# Reading an antibody interface with a YggU family protein

The target is a YggU family protein from a Candidatus Woesearchaeota archaeon, possibly a single domain of it. Its site spans a helix, strands and loops, including the chain's tail.

Target sequence: MIKIQVKPNAKRSEILEESCDFLKIALAAPAHEGKANSELIRFLKKERGWRIDIVKGKTSKTKLVDIKHD

The binder is an antibody Fv, numbered sequentially along each chain.

Starting heavy and light chains: VH: EVQLQESGPSLVKPSQTLSLTCSVTGDSSSGSYRNWIRKFPGNKLEYMGYIYTVEGIVYNPSLESRISITRDTSKNQYYLQLNSVTTEDTATYFCARIYRGVYLDYWGQGTTLTVSS VL: QAVVTQESALTTSPGETVTLTCRSSTGAVTTSNYANWVQEKPDHLFTGLIGGTSNRFPGVPARFSGSLIGDKAALTITGAQTEDEAIYFCALYYNKLFVFGGGTKLTVL

Binder residues are labelled heavy or light; all others are the target's. Every structure and change in binding here comes from computation, not experiment. Each round mutates the parent, the best design so far.

## Round 1

Heavy V54 grazes D70, heavy Y103 grazes E18, S19 and C20, and heavy R100 packs on I2 and W50 and hydrogen-bonds to C20 and R48. Do heavy V to P at position 54, R to L at 100 and Y to F at 103 hurt or help binding?

Prediction: They help, and this becomes the parent. Heavy L100 trades the C20 hydrogen bond for packing, heavy F103 settles against E18, S19 and C20, and heavy P54 still grazes D70. Heavy Y99 and light N55 gain contacts, while heavy E55 loses its K45 salt bridge and light K96 leaves E47. Closer nonpolar packing may outweigh those losses.

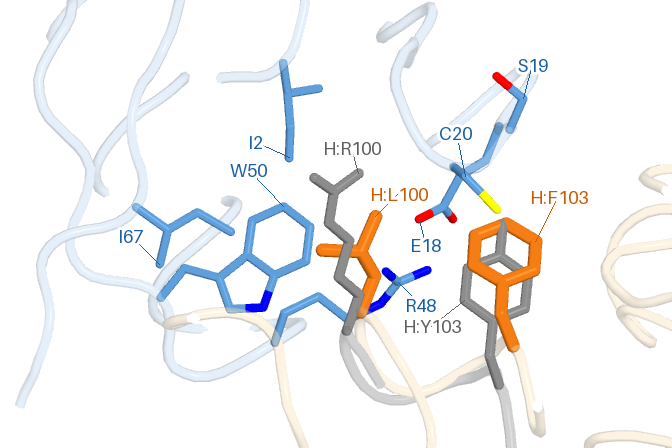
Heavy R to L at 100 and Y to F at 103 near I2, C20 and W50, with old side chains gray, new ones orange and target residues blue. These views use one predicted model apiece and draw its polar contacts as dashes; the text counts only contacts that most of the models share.

## Round 2

Heavy S30 touches I67 and H69, heavy Y52 packs on G49 and W50, and heavy F103 on E18 to C20. Would heavy S to E at position 30, Y to P at 52 and F to I at 103 make a stronger partner?

Prediction: No, a far weaker one. The binder docks differently, with heavy E30 on R48, heavy I103 on H69 and heavy P52 grazing E18 and S19. Losing two aromatic contacts may undo the original pose.

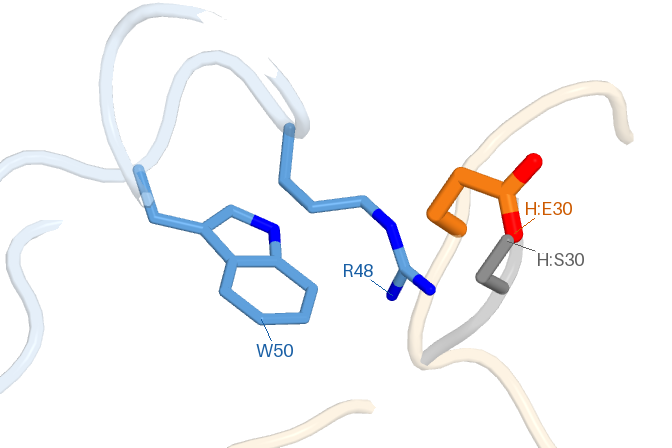
Heavy S to E at 30 near R48 and W50, with the old binder laid onto the new pose.

## Round 3

Heavy S30 hydrogen-bonds to I67's backbone, heavy Y33 to R48's backbone and W50; heavy G31 has no steady contact. Do heavy S to P at position 30, G to Q at 31 and Y to P at 33 leave binding intact?

Prediction: No, they severely impair it. No reliable pose emerges. Proline cannot supply those side-chain hydrogen bonds and may distort the loop.

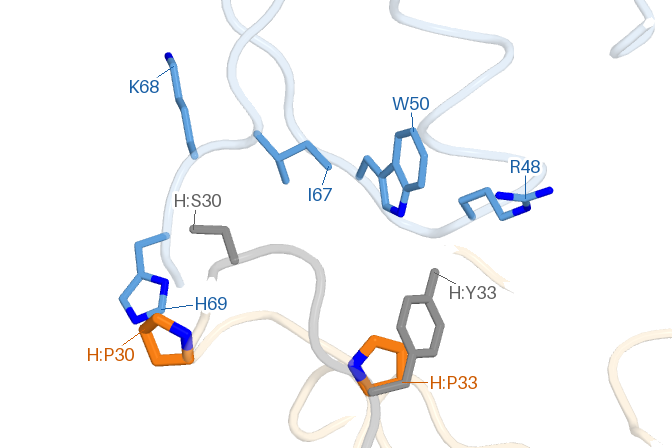
Heavy Y to P at 33 and S to P at 30, laid onto the parent's pose near R48, W50 and I67.

## Round 4

Heavy Y99 packs on C20 and light N55 on S19, while heavy G31 is free of steady contacts. Do heavy G to D at position 31, heavy Y to F at 99 and light N to F at 55 hurt or help?

Prediction: They hurt greatly, leaving the docking uncertain. The loop may need glycine's flexibility, or the bulkier light F55 may crowd S19.

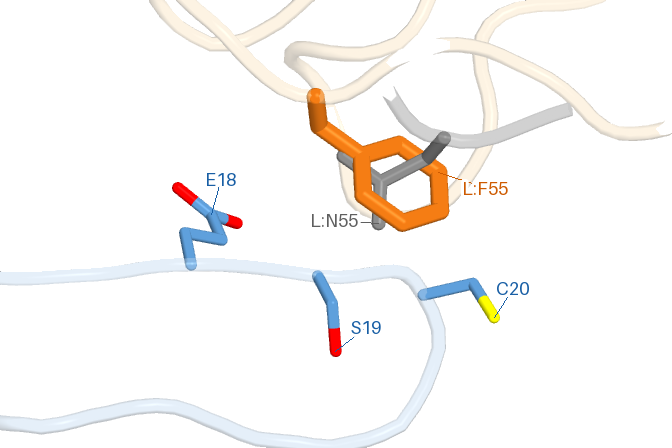
Light N to F at 55 near E18, S19 and C20.

## Round 5

Heavy L100 packs on I2, C20 and W50, heavy F103 on E18 to C20, and light N55 on S19. Do heavy L to K at position 100, heavy F to Y at 103 and light N to H at 55 give the target a stronger partner?

Prediction: No, about an equivalent one, so the parent stays. Heavy K100 still packs on I2 and W50, heavy K100 and Y103 both hydrogen-bond to C20's backbone, and light H55 packs on C20. Polar contacts apparently can substitute for some packing here.

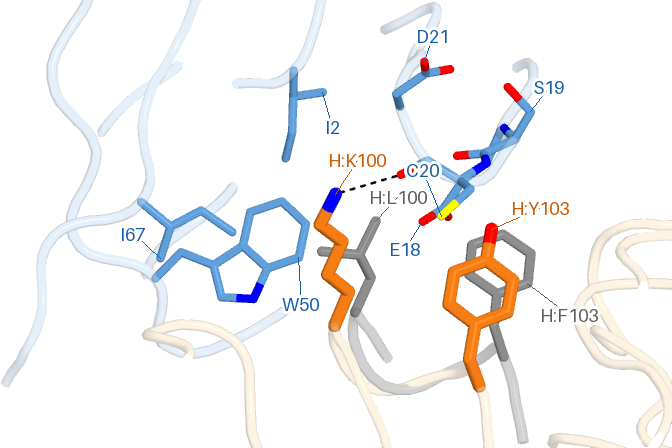
Heavy L to K at 100 and F to Y at 103 near I2, S19, C20 and W50.

## Round 6

Heavy V58 and I98 lack steady contacts, and heavy V102 brushes E18 and R48. Does binding survive heavy V to Y at position 58, I to S at 98 and V to T at 102?

Prediction: No, it suffers badly, with no dependable pose. Such sparse contacts do not explain the loss.

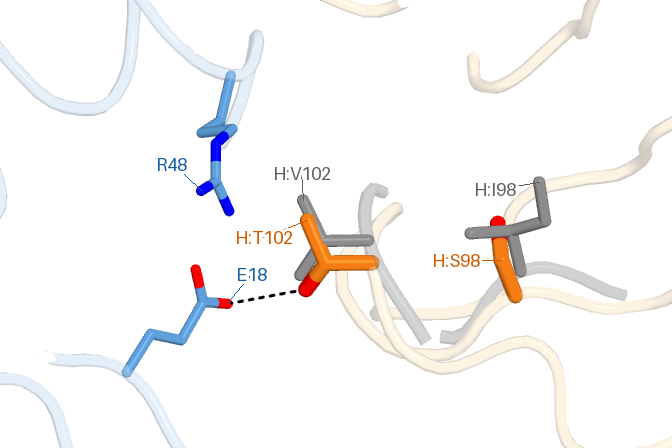
Heavy V to T at 102 and I to S at 98, with E18 and R48.

## Round 7

Heavy Y52 rests on G49 and W50, heavy P54 brushes D70, and heavy F103 covers E18 to C20. Do heavy Y to P at position 52, P to S at 54 and F to Y at 103 help or hurt?

Prediction: They hurt greatly, and the pose is unresolved. Heavy Y103 was tolerated in round 5, so suspicion falls on heavy P52, shared with round 2.

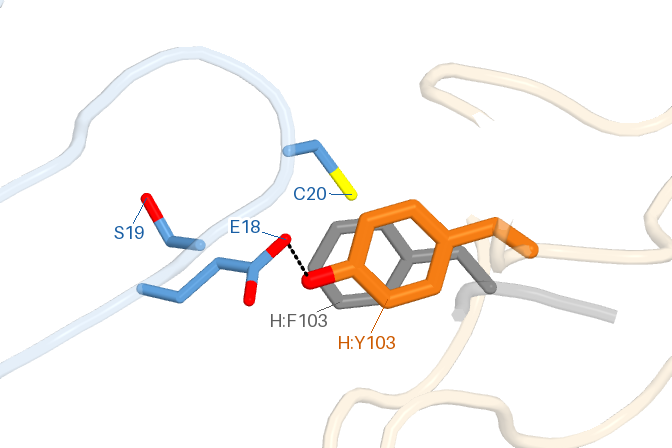
Heavy F to Y at 103 near E18, S19 and C20.

## Round 8

Light Y34 hydrogen-bonds to E18 and R48, heavy F103 also packs on E18, and heavy G31 holds no steady contact. Would heavy G to R at position 31, heavy F to S at 103 and light Y to R at 34 make a stronger partner?

Prediction: No, a much weaker one, without a credible pose. Two rings leave E18, and light R34 may repel R48.

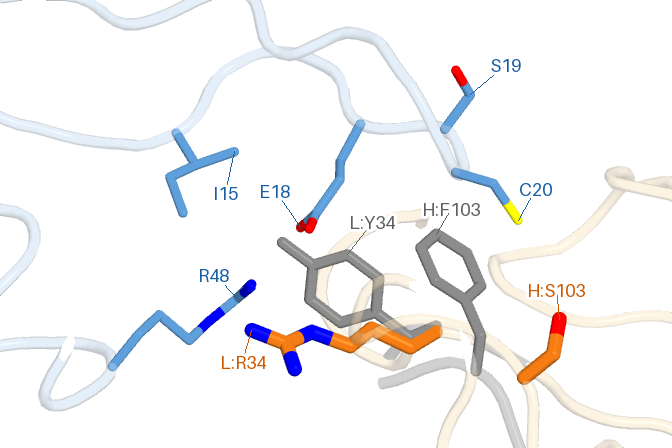
Light Y to R at 34 and heavy F to S at 103, laid onto the parent's pose near E18 and R48.

## Round 9

Heavy T53 packs on D70; heavy R34 and G56 make no steady contact. Do heavy R to W at position 34, T to N at 53 and G to Y at 56 leave binding intact?

Prediction: Yes, and they improve it, giving a new parent. Heavy Y56 hydrogen-bonds to E47's backbone and packs on E47, R48 and G49, while light K96 regains E47. Heavy N53 only grazes G49 and D70, and heavy W34 has no steady contact. Covering the helix end plausibly helps, though no mutation is tested alone.

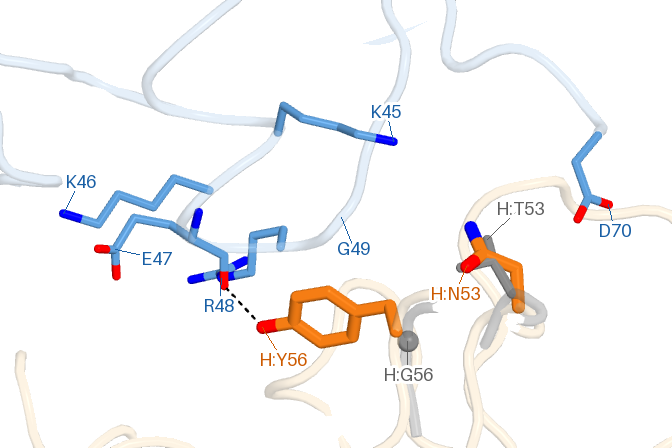
Heavy G to Y at 56 and T to N at 53 near E47, R48, G49 and D70.

## Round 10

Heavy Y33 hydrogen-bonds to R48 and W50; light K96 hydrogen-bonds to K46's backbone and packs on E47. Do heavy Y to Q at position 33 and light K to Q at 96 hurt or help?

Prediction: They hurt greatly, and no reliable pose forms. Glutamine can hydrogen-bond, but may lack tyrosine's reach and lysine's attraction to the helix end.

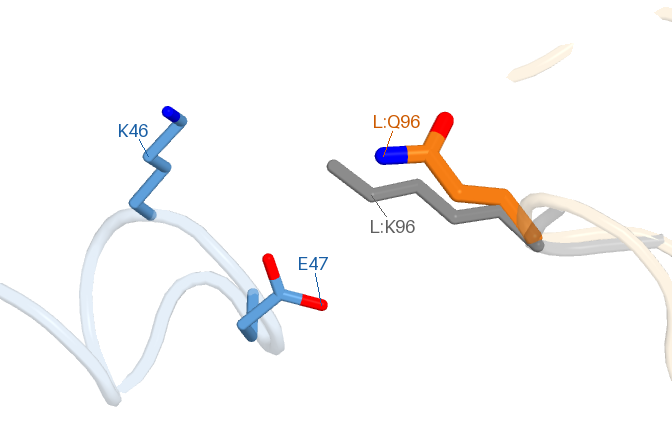
Light K to Q at 96, laid onto the parent's pose near K46 and E47.

## Round 11

Heavy S30 hydrogen-bonds to I67 and packs on I67 and H69; heavy F103 lies against E18 to C20. Do heavy S to W at position 30 and F to W at 103 make a stronger partner?

Prediction: No, a weaker one. Heavy W30 packs on I2, W50 and I67 without the hydrogen bond, and heavy W103 keeps the same neighbours. Heavy S28 loses H69, heavy Y99 loses C20 and heavy L100 loses I2, suggesting that the extra bulk displaces them.

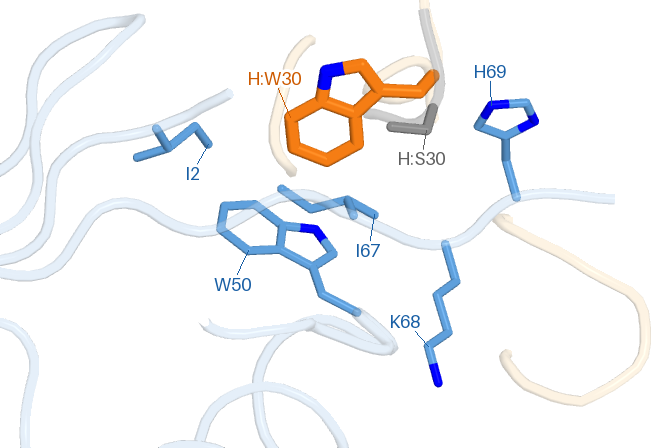
Heavy S to W at 30 near I2, W50, I67 and H69.

## Round 12

Heavy Y33 hydrogen-bonds to R48 and W50, heavy Y56 covers E47 to G49, and light T31 brushes L16. Is binding preserved by heavy Y to F at position 33, heavy Y to T at 56 and light T to I at 31?

Prediction: No, it is badly impaired, and the docking is uncertain. Phenylalanine lacks the hydroxyl, and threonine is probably too short to replace tyrosine.

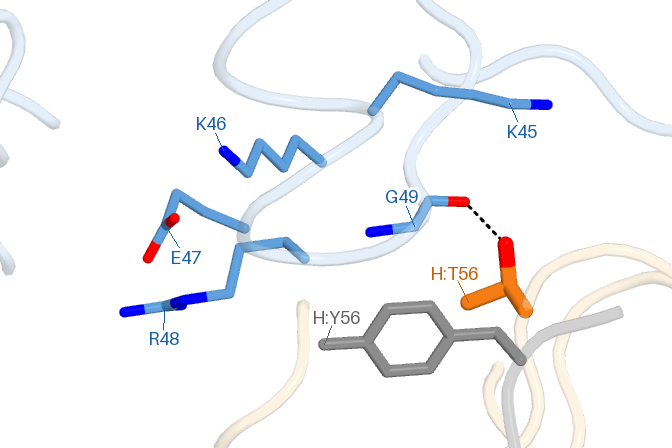
Heavy Y to T at 56 near E47, R48 and G49.

## Round 13

Heavy Y56 and light K96 hydrogen-bond to the backbones of E47 and K46, respectively, and heavy F103 packs on E18 to C20. Do heavy Y to F at position 56, heavy F to D at 103 and light K to L at 96 help or hurt?

Prediction: They hurt greatly, with no settled pose. Two side-chain hydrogen-bond donors disappear, and heavy D103 may repel E18.

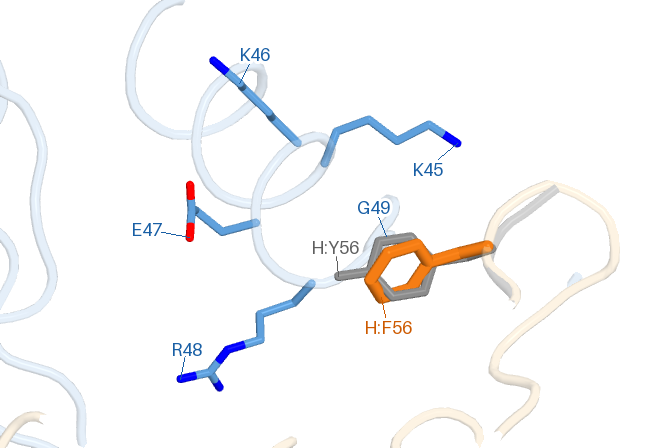
Heavy Y to F at 56, laid onto the parent's pose near K46, E47 and R48.

## Round 14

Neither heavy V58 nor heavy I98 steadily touches the target. Would heavy V to I at position 58 and I to S at 98 make a stronger partner?

Prediction: Yes, a stronger one, which becomes the parent. Neither new residue makes steady contact, so the interface offers no explanation. Heavy S98 also appeared in round 6, suggesting that loss came from its companions or the different parent.

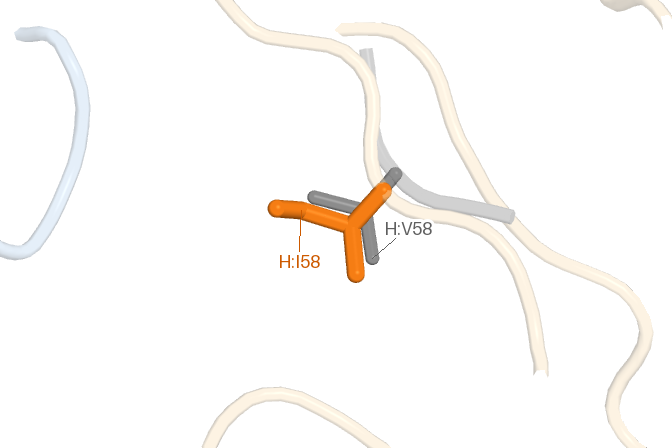
Heavy V to I at 58, with no target residue close enough to draw.

## Round 15

Heavy Y33 hydrogen-bonds to R48 and W50, heavy Y56 to E47, and light N55 packs on S19. Do heavy Y to A at position 33, heavy Y to W at 56 and light N to K at 55 leave binding intact?

Prediction: No, they severely impair it, leaving no trustworthy pose. Every variant replacing heavy Y33 fares this way, hinting that its hydroxyl matters, although other mutations always accompany it.

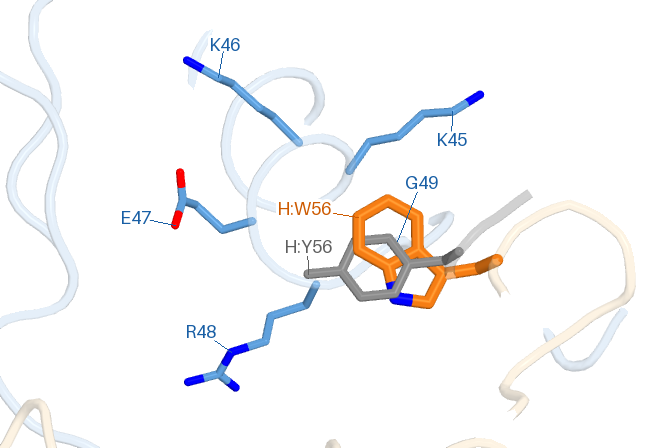
Heavy Y to W at 56 near E47, R48 and G49.

## Round 16

Heavy N53 grazes G49 and D70, and heavy V102 grazes E18 and R48. Do heavy N to T at position 53 and V to P at 102 hurt or help?

Prediction: They hurt greatly, and the pose is unresolved. Earlier parents carried heavy T53, so proline reshaping the loop at heavy 102 seems the likelier cause.

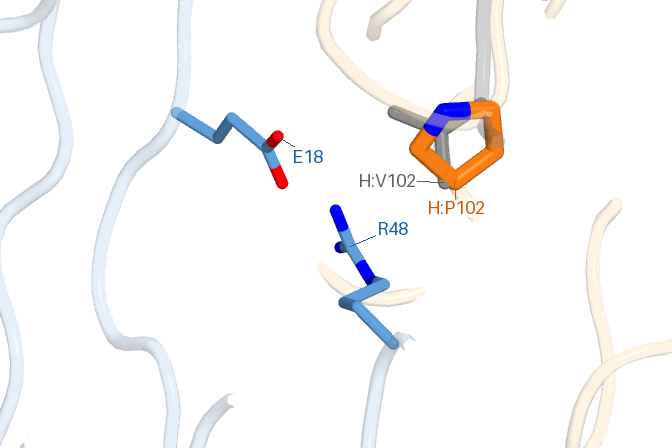
Heavy V to P at 102, laid onto the parent's pose near E18 and R48.

## Round 17

Heavy Y52 packs on G49 and W50, heavy N53 brushes G49 and D70, and light S32 has no steady contact. Do heavy Y to L at position 52, heavy N to L at 53 and light S to W at 32 make a stronger partner?

Prediction: No, a far weaker one. Heavy L52 keeps G49 but loses W50, heavy L53 grazes G49 and R51, and heavy S28 and Y56 lose hold of H69 and packing on E47, respectively. Light W32 gains E14 and I15, and heavy E55 forms a salt bridge with R51, but these peripheral gains apparently cannot compensate.

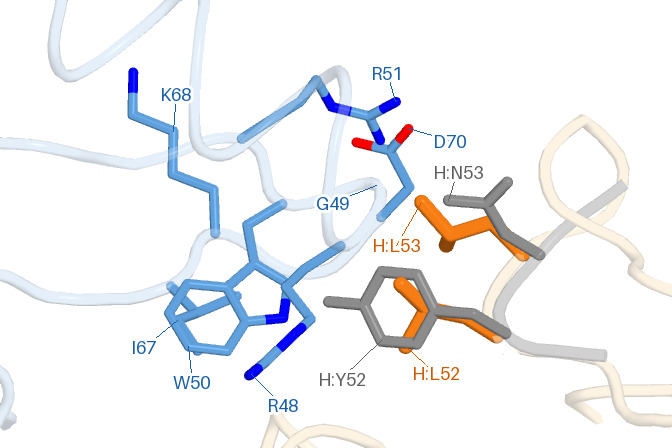
Heavy Y to L at 52 and N to L at 53 near G49, W50 and R51.

## What this target wants

The best design comes from round 14 and also carries the mutations of rounds 1 and 9. It is predicted to bind far better than the start, with a confidently modelled interface.

Final sequences: VH: EVQLQESGPSLVKPSQTLSLTCSVTGDSSSGSYWNWIRKFPGNKLEYMGYIYNPEYIIYNPSLESRISITRDTSKNQYYLQLNSVTTEDTATYFCARSYLGVFLDYWGQGTTLTVSS VL: QAVVTQESALTTSPGETVTLTCRSSTGAVTTSNYANWVQEKPDHLFTGLIGGTSNRFPGVPARFSGSLIGDKAALTITGAQTEDEAIYFCALYYNKLFVFGGGTKLTVL

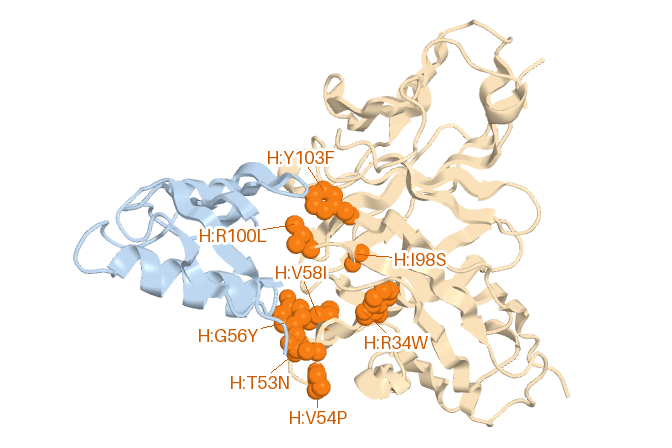
The final complex, target pale blue and binder pale orange, with mutated side chains as orange spheres.

The predictions favor tyrosines around E47 to W50: heavy Y33 and Y56 for hydrogen bonds, heavy Y52 for packing, and light Y34 to link R48 with E18. Light K96 holds K46 and E47. At I2 and W50, heavy 100 suits leucine or lysine, both offering a nonpolar stretch. Along E18 to C20, heavy 103 suits phenylalanine or tyrosine, supported by heavy Y99 and light N55. At the tail, they favor small heavy S28 and S30 against H69 and I67, with heavy R71 pairing with D70.

They disfavor removing these rings or hydroxyls at the tyrosine anchors, enlarging heavy S30, replacing heavy G31, and proline at heavy 30, 33, 52 or 102. Because mutations always come in groups, each preference remains an inference.